The target is an FlgD Ig-like domain-containing protein from unclassified Acidobacteriota, possibly a single domain of it.

Target sequence: MSRIARGGVGRAGAACLLAALVTCGCGPSEVLRVSTLQLGRSLNPDNSVGTHTTRFKPDDTVYLSILSDEPGYGTIAVQWRLNGQVVSEATRDVSYTRDAATEFHLQNSGGFPAGTYRVDVRINGQPAGSREFRVES

Starting nanobody, numbered sequentially along the chain: QVQLQESGGGLVQAGGSLRLSCAASGNTSSINLMGWYRQAPGKEREFVAAISRGGNTYYADSVKGRFTISRDNAKNTVYLQMNSLKPEDTAVYYCASVAIEYWGQGTQVTVSS

All structures are models, and every effect on binding is a computational judgment of the predicted interface, not a measurement.

## G54Y and Y58I

The CDR2 double mutant G54Y/Y58I is predicted to bind far more weakly than the starting design, which remains the current lead. Originally, Gly54 grazes target Gln85, while Tyr58 rests against target Leu82 and Pro113. The mutant cannot be placed reliably on the target, and the two mutations' effects cannot be separated.

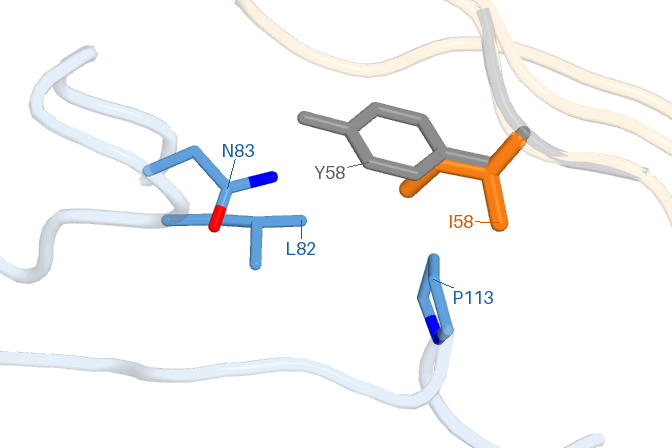
Y58I overlaid on the starting pose, with the old side chain gray, the new one orange and target Leu82, Asn83 and Pro113 blue. These views use one predicted model apiece and draw its polar contacts as dashes; the text follows the consensus of the predictions, so the two can differ.

## N32F

N32F, in CDR1, is expected to enhance affinity greatly and becomes the current lead. Asn32 lies against target Val86 and Val87; Phe32 keeps these contacts and extends to Glu89. A large nonpolar side chain probably covers this valine-bearing strand better than a small polar amide.

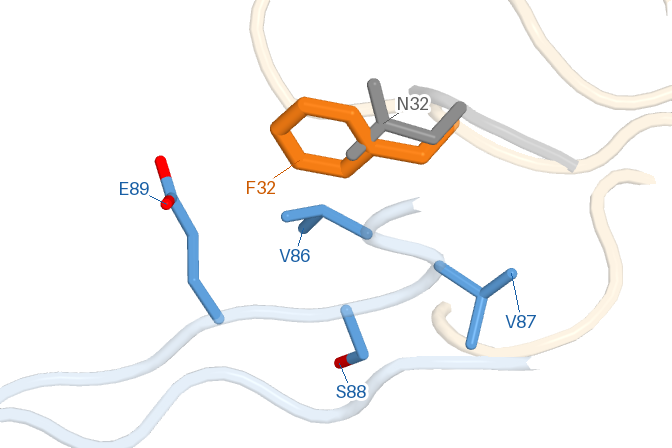
N32F beside target Val86, Val87, Ser88 and Glu89.

## S52P and V98I

Predicted affinity is higher with S52P and V98I together, and both are carried forward. In CDR2, Pro52 replaces serine's hydrogen bond to target Gln85 with packing. In CDR3, Ile98 preserves valine's backbone hydrogen bond to target Asn108 and its contact with Phe112. Binder Tyr58 also gains a hydrogen bond to target Asn83. Either mutation could improve the fit, but this mutant isolates neither.

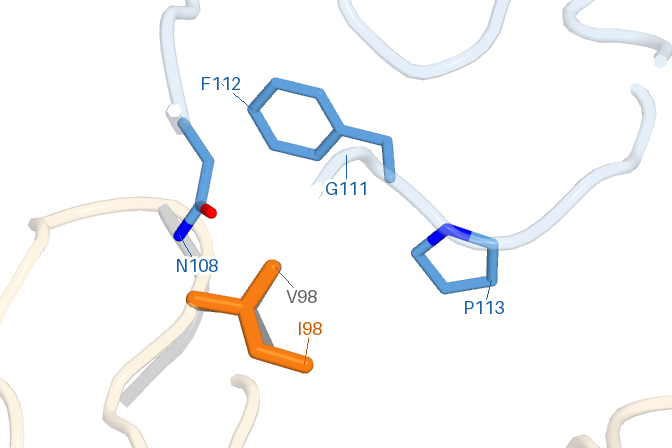
V98I with target Asn108, Gly111, Phe112 and Pro113.

## Y58R

Y58R is predicted to be very harmful and is dropped. Arg58 still touches target Leu82 and Pro113, but trades tyrosine's hydrogen bond to Asn83 for one to the Ala114 backbone. A long, charged side chain may be costly against this largely nonpolar patch.

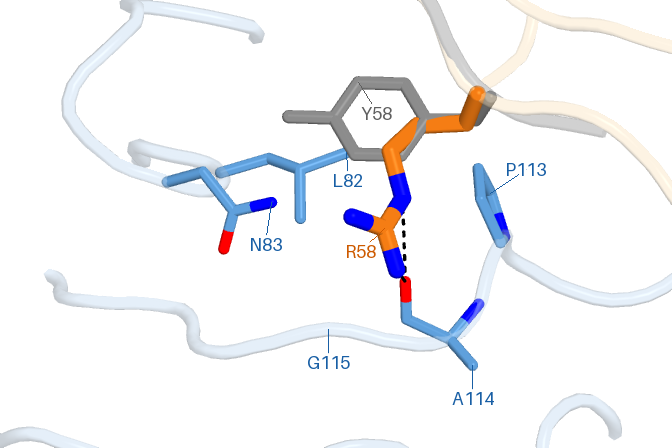
Y58R among target Leu82, Asn83, Pro113 and Ala114.

## G54D

G54D is predicted to be harmless, though no improvement, so Gly54 stays. Like glycine, Asp54 only brushes target Gln85, suggesting that its carboxylate lies at the margin of the interface.

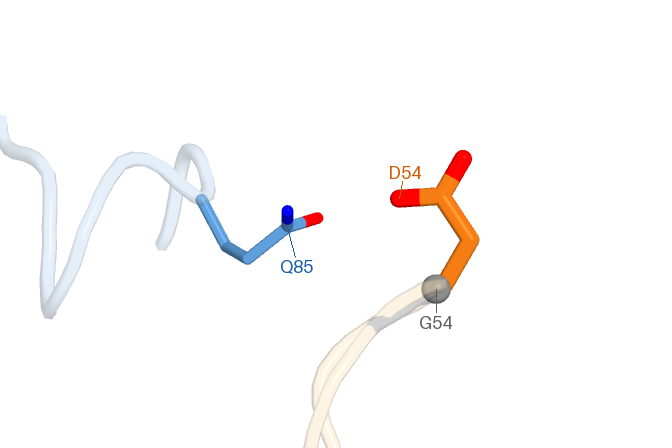
G54D near target Gln85.

## Y58V

The Y58V mutant is expected to be a stronger binder and takes over as the current lead. Val58 gives up tyrosine's contact with target Leu82 and hydrogen bond to Asn83, retaining only Pro113. Elsewhere, binder Glu101 adds packing against target Ser109. The lost contacts are evidently dispensable, and a compact nonpolar residue may let the nanobody settle better.

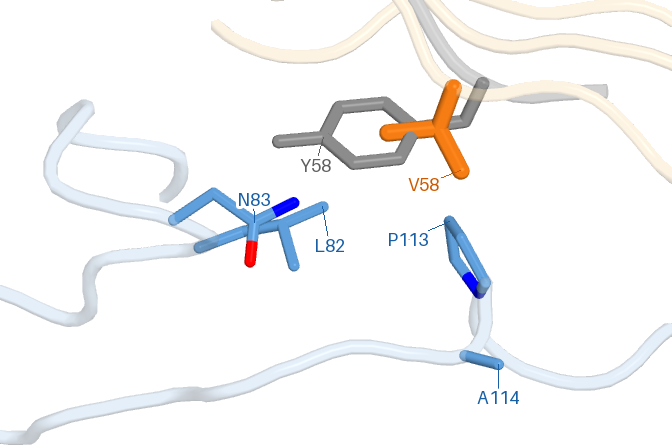
Y58V with target Leu82, Asn83, Pro113 and Ala114.

## P52D

P52D is expected to reduce affinity and is not kept. Asp52 contacts target Gln85 as proline does, but Gln85 loses a backbone hydrogen bond from binder Gly54 and its contact with binder Asn56. Binder Ala99 gains contact with target Val87. A charge at position 52 appears to disturb how CDR2 meets the target strand.

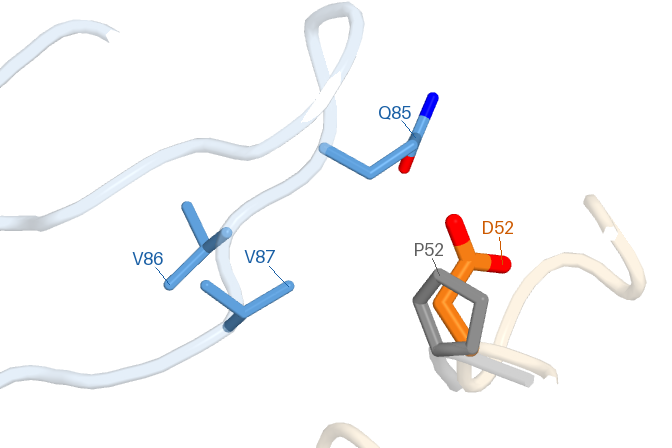
P52D beside target Gln85, Val86 and Val87.

## L33W and I98L

Combining L33W in CDR1 with I98L lowers predicted affinity, leaving the current lead unchanged. Leu33 touches target Val87 and Pro113; Trp33 leaves Pro113, reaches Leu82 and Gln85, and hydrogen-bonds to the Val86 backbone. Leu98 keeps the bond to target Asn108 but shifts from Phe112 to Val87 and Pro113. Binder Ala99 gains target Val87, while binder Gly54 and Asn56 lose their hold on Gln85. The rearrangement may displace CDR2, though neither mutation can be singled out.

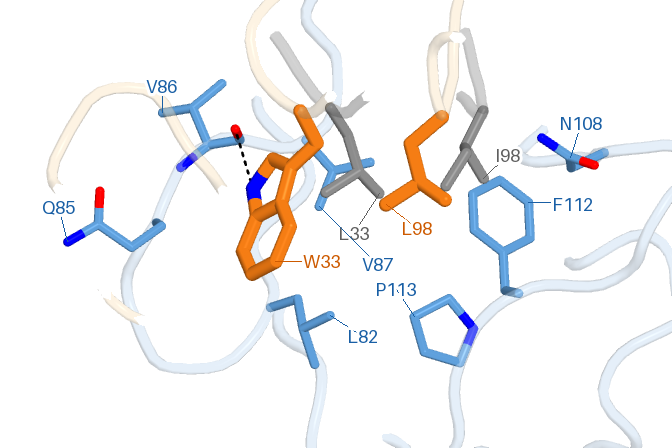
L33W and I98L with target Leu82, Gln85, Val86, Val87, Asn108, Phe112 and Pro113.

## F32L and P52S

The F32L/P52S mutant is predicted to bind more weakly and is set aside. Leu32 covers the same target stretch that Phe32 now does, Val86 through Glu89. Ser52, however, only skims target Gln85 and Val87, and the Gly54 backbone bond to Gln85 disappears. The contacts point toward position 52, although this pair alone cannot establish that.

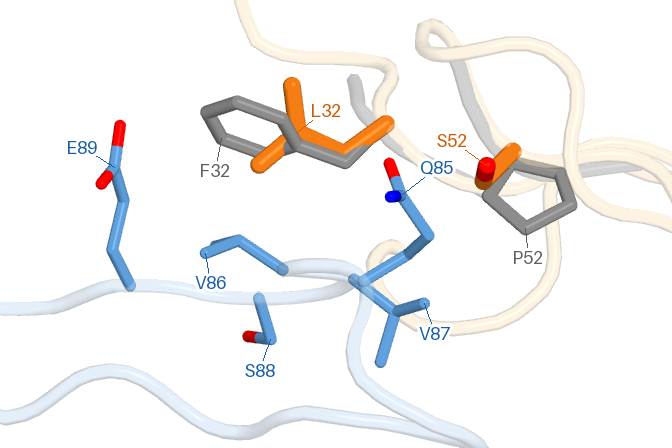
F32L and P52S along the target strand from Gln85 to Glu89.

## I98F

With I98F, predicted affinity is lower, and Ile98 is retained. Phe98 keeps target Phe112 and spreads onto Val87, Leu106 and Pro113. It still touches Asn108 but loses the backbone hydrogen bond to it, while binder Tyr37 forms a bond to that residue. The ring may be too bulky to preserve CDR3's backbone alignment, despite its broader contact.

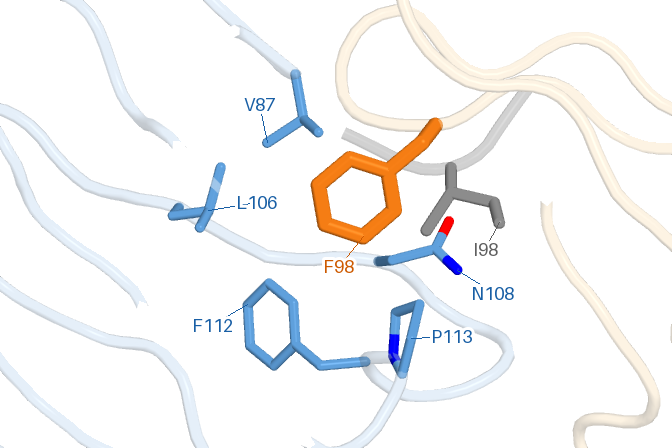
I98F among target Val87, Leu106, Asn108, Phe112 and Pro113.

## F32S

F32S is predicted to be harmful, so Phe32 stays. Ser32 touches target Val87 and hydrogen-bonds to the Val86 backbone, but falls short of Ser88 and Glu89. Binder Leu33 picks up target Leu82. These new interactions apparently cannot replace broad nonpolar coverage of the strand.

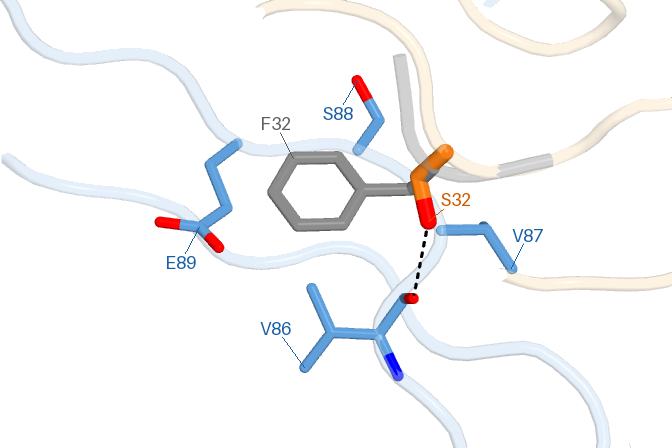
F32S beside target Val86, Val87, Ser88 and Glu89.

## A50M and A99L

A50M in CDR2 together with A99L in CDR3 is expected to give a much weaker binder, and both are discarded. Ala50 lightly contacts target Pro113, and Ala99 sits just within reach of target Val87, Ser88, Leu106, Gln107 and Phe112. The mutant has no dependable modelled pose. One or both sites may lack room for a larger side chain.

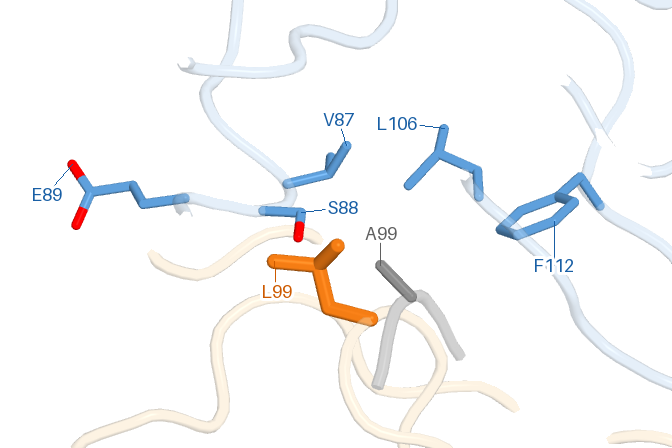
A99L overlaid on the current lead's pose, near target Val87, Ser88, Glu89, Leu106 and Phe112.

## F32L

F32L alone leaves predicted affinity essentially unchanged and is not adopted. Leu32 loses target Val86 but holds Val87, Ser88 and Glu89, so a sizeable aliphatic residue seems able to stand in for the ring. This also implicates P52S in the earlier F32L/P52S loss, and suggests that Pro52 contributes to the current lead.

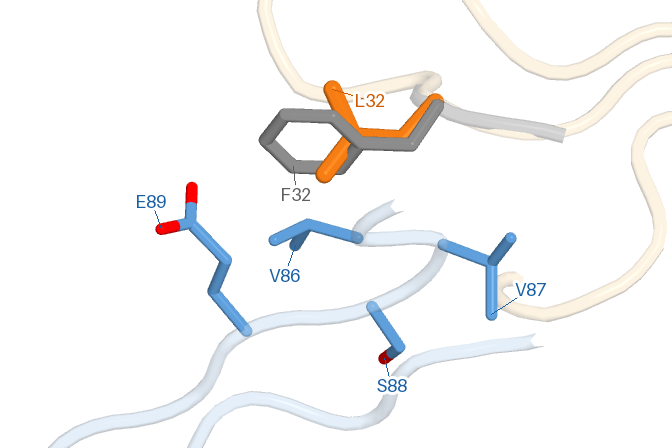
F32L with target Val86, Val87, Ser88 and Glu89.

## E101H

E101H, in CDR3, is expected to reduce affinity sharply and is rejected. Glu101 lies against target Asn108 and Ser109 and hydrogen-bonds to both the backbone and side chain of Ser109. With histidine, the complex cannot be modelled with confidence. A carboxylate can accept bonds from a backbone amide and a hydroxyl at once, an arrangement the shorter imidazole probably cannot reproduce.

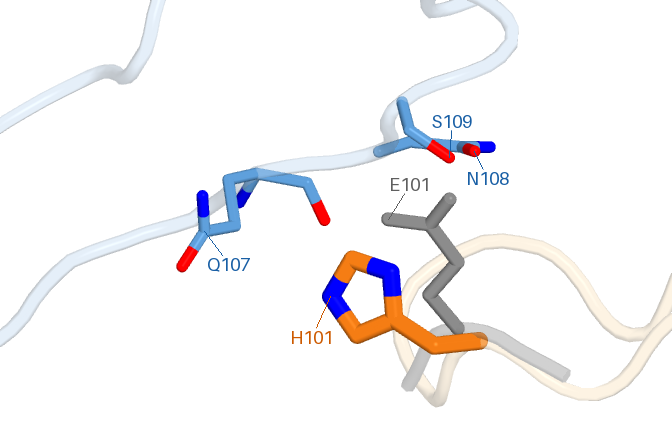
E101H near target Gln107, Asn108 and Ser109.

## V58M and I98Y

Predicted affinity is far lower for V58M/I98Y, and neither mutation is carried forward. The mutations replace Val58, on target Pro113, and Ile98, which touches target Phe112 and bonds through its backbone to Asn108. No trustworthy binding arrangement emerges. Crowding at position 98 would agree with the I98F result, but Met58 may also contribute.

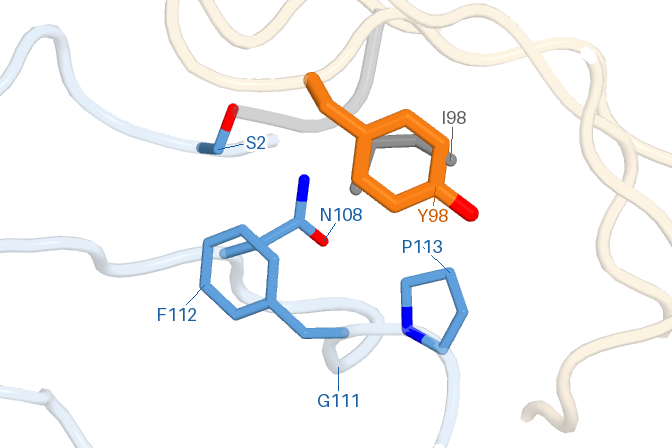
I98Y with target Asn108, Gly111, Phe112 and Pro113.

## R53K

The CDR2 mutation R53K is predicted to be neutral, and the current lead stands. Arg53 has no consistent target contact, and Lys53 only grazes target Gln85. Exchanging one positive side chain for another probably matters little this far from the surface.

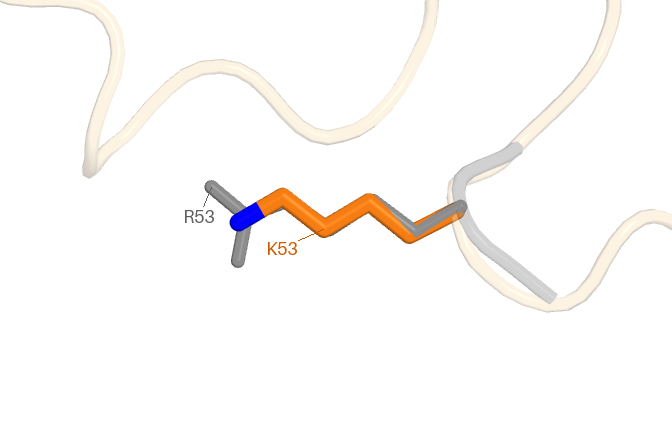
R53K, with no target residue close enough to be drawn.

## P52M

The P52M mutant is expected to bind about as tightly as the current lead, which keeps Pro52. Met52 retains target Gln85 and extends to Leu82 and Val87, while binder Asn56 gains backbone and side-chain hydrogen bonds to Gln85. Why these additions bring no predicted gain is unclear. Set against serine and aspartate, the result suggests that nonpolar character matters more here than proline's rigidity.

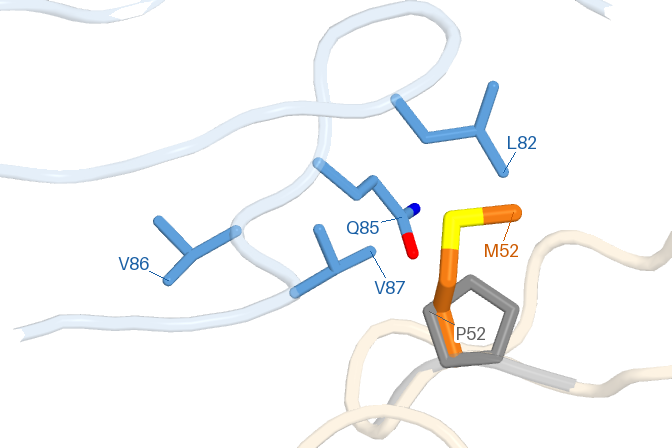
P52M among target Leu82, Gln85, Val86 and Val87.

## Final design and target preferences

The best design carries N32F, S52P, Y58V and V98I. It has a confidently modelled interface and is predicted to bind far more tightly than the starting nanobody.

Final sequence: QVQLQESGGGLVQAGGSLRLSCAASGNTSSIFLMGWYRQAPGKEREFVAAIPRGGNTVYADSVKGRFTISRDNAKNTVYLQMNSLKPEDTAVYYCASIAIEYWGQGTQVTVSS

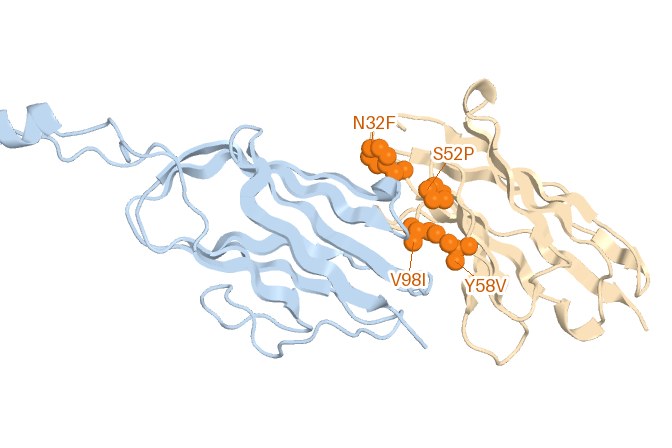
The final complex, with the target pale blue, the binder pale orange and side chains that differ from the start as orange spheres.

Along the target strand from Gln85 to Glu89, the predictions favor nonpolar coverage. Binder position 32 does best with a large hydrophobic residue, phenylalanine or leucine, and position 52 with proline or methionine, next to the Gly54 and Asn56 contacts with target Gln85. Positions 53 and 54 tolerate lysine and aspartate, respectively, without predicted benefit.

At the target loop from Asn108 to Pro113, the predictions favor compact hydrophobic residues and preserved hydrogen bonds. Binder Val58 joins Leu33 and Phe47 around target Pro113, and Ile98 touches Phe112 while keeping its backbone bond to Asn108. Binder Glu101 supplies the carboxylate that holds target Ser109. In the framework, Tyr37 and Trp103 cover target Gly110, with Tyr37 also bonding to the Gly111 backbone.

The predictions disfavor small polar residues at binder positions 32 and 52, arginine at 58, an aromatic ring at 98 and histidine at 101. Enlarging Leu33, Ala50, Gly54 or Ala99 with a bulky hydrophobic residue also warrants caution, although that evidence comes only from double mutants.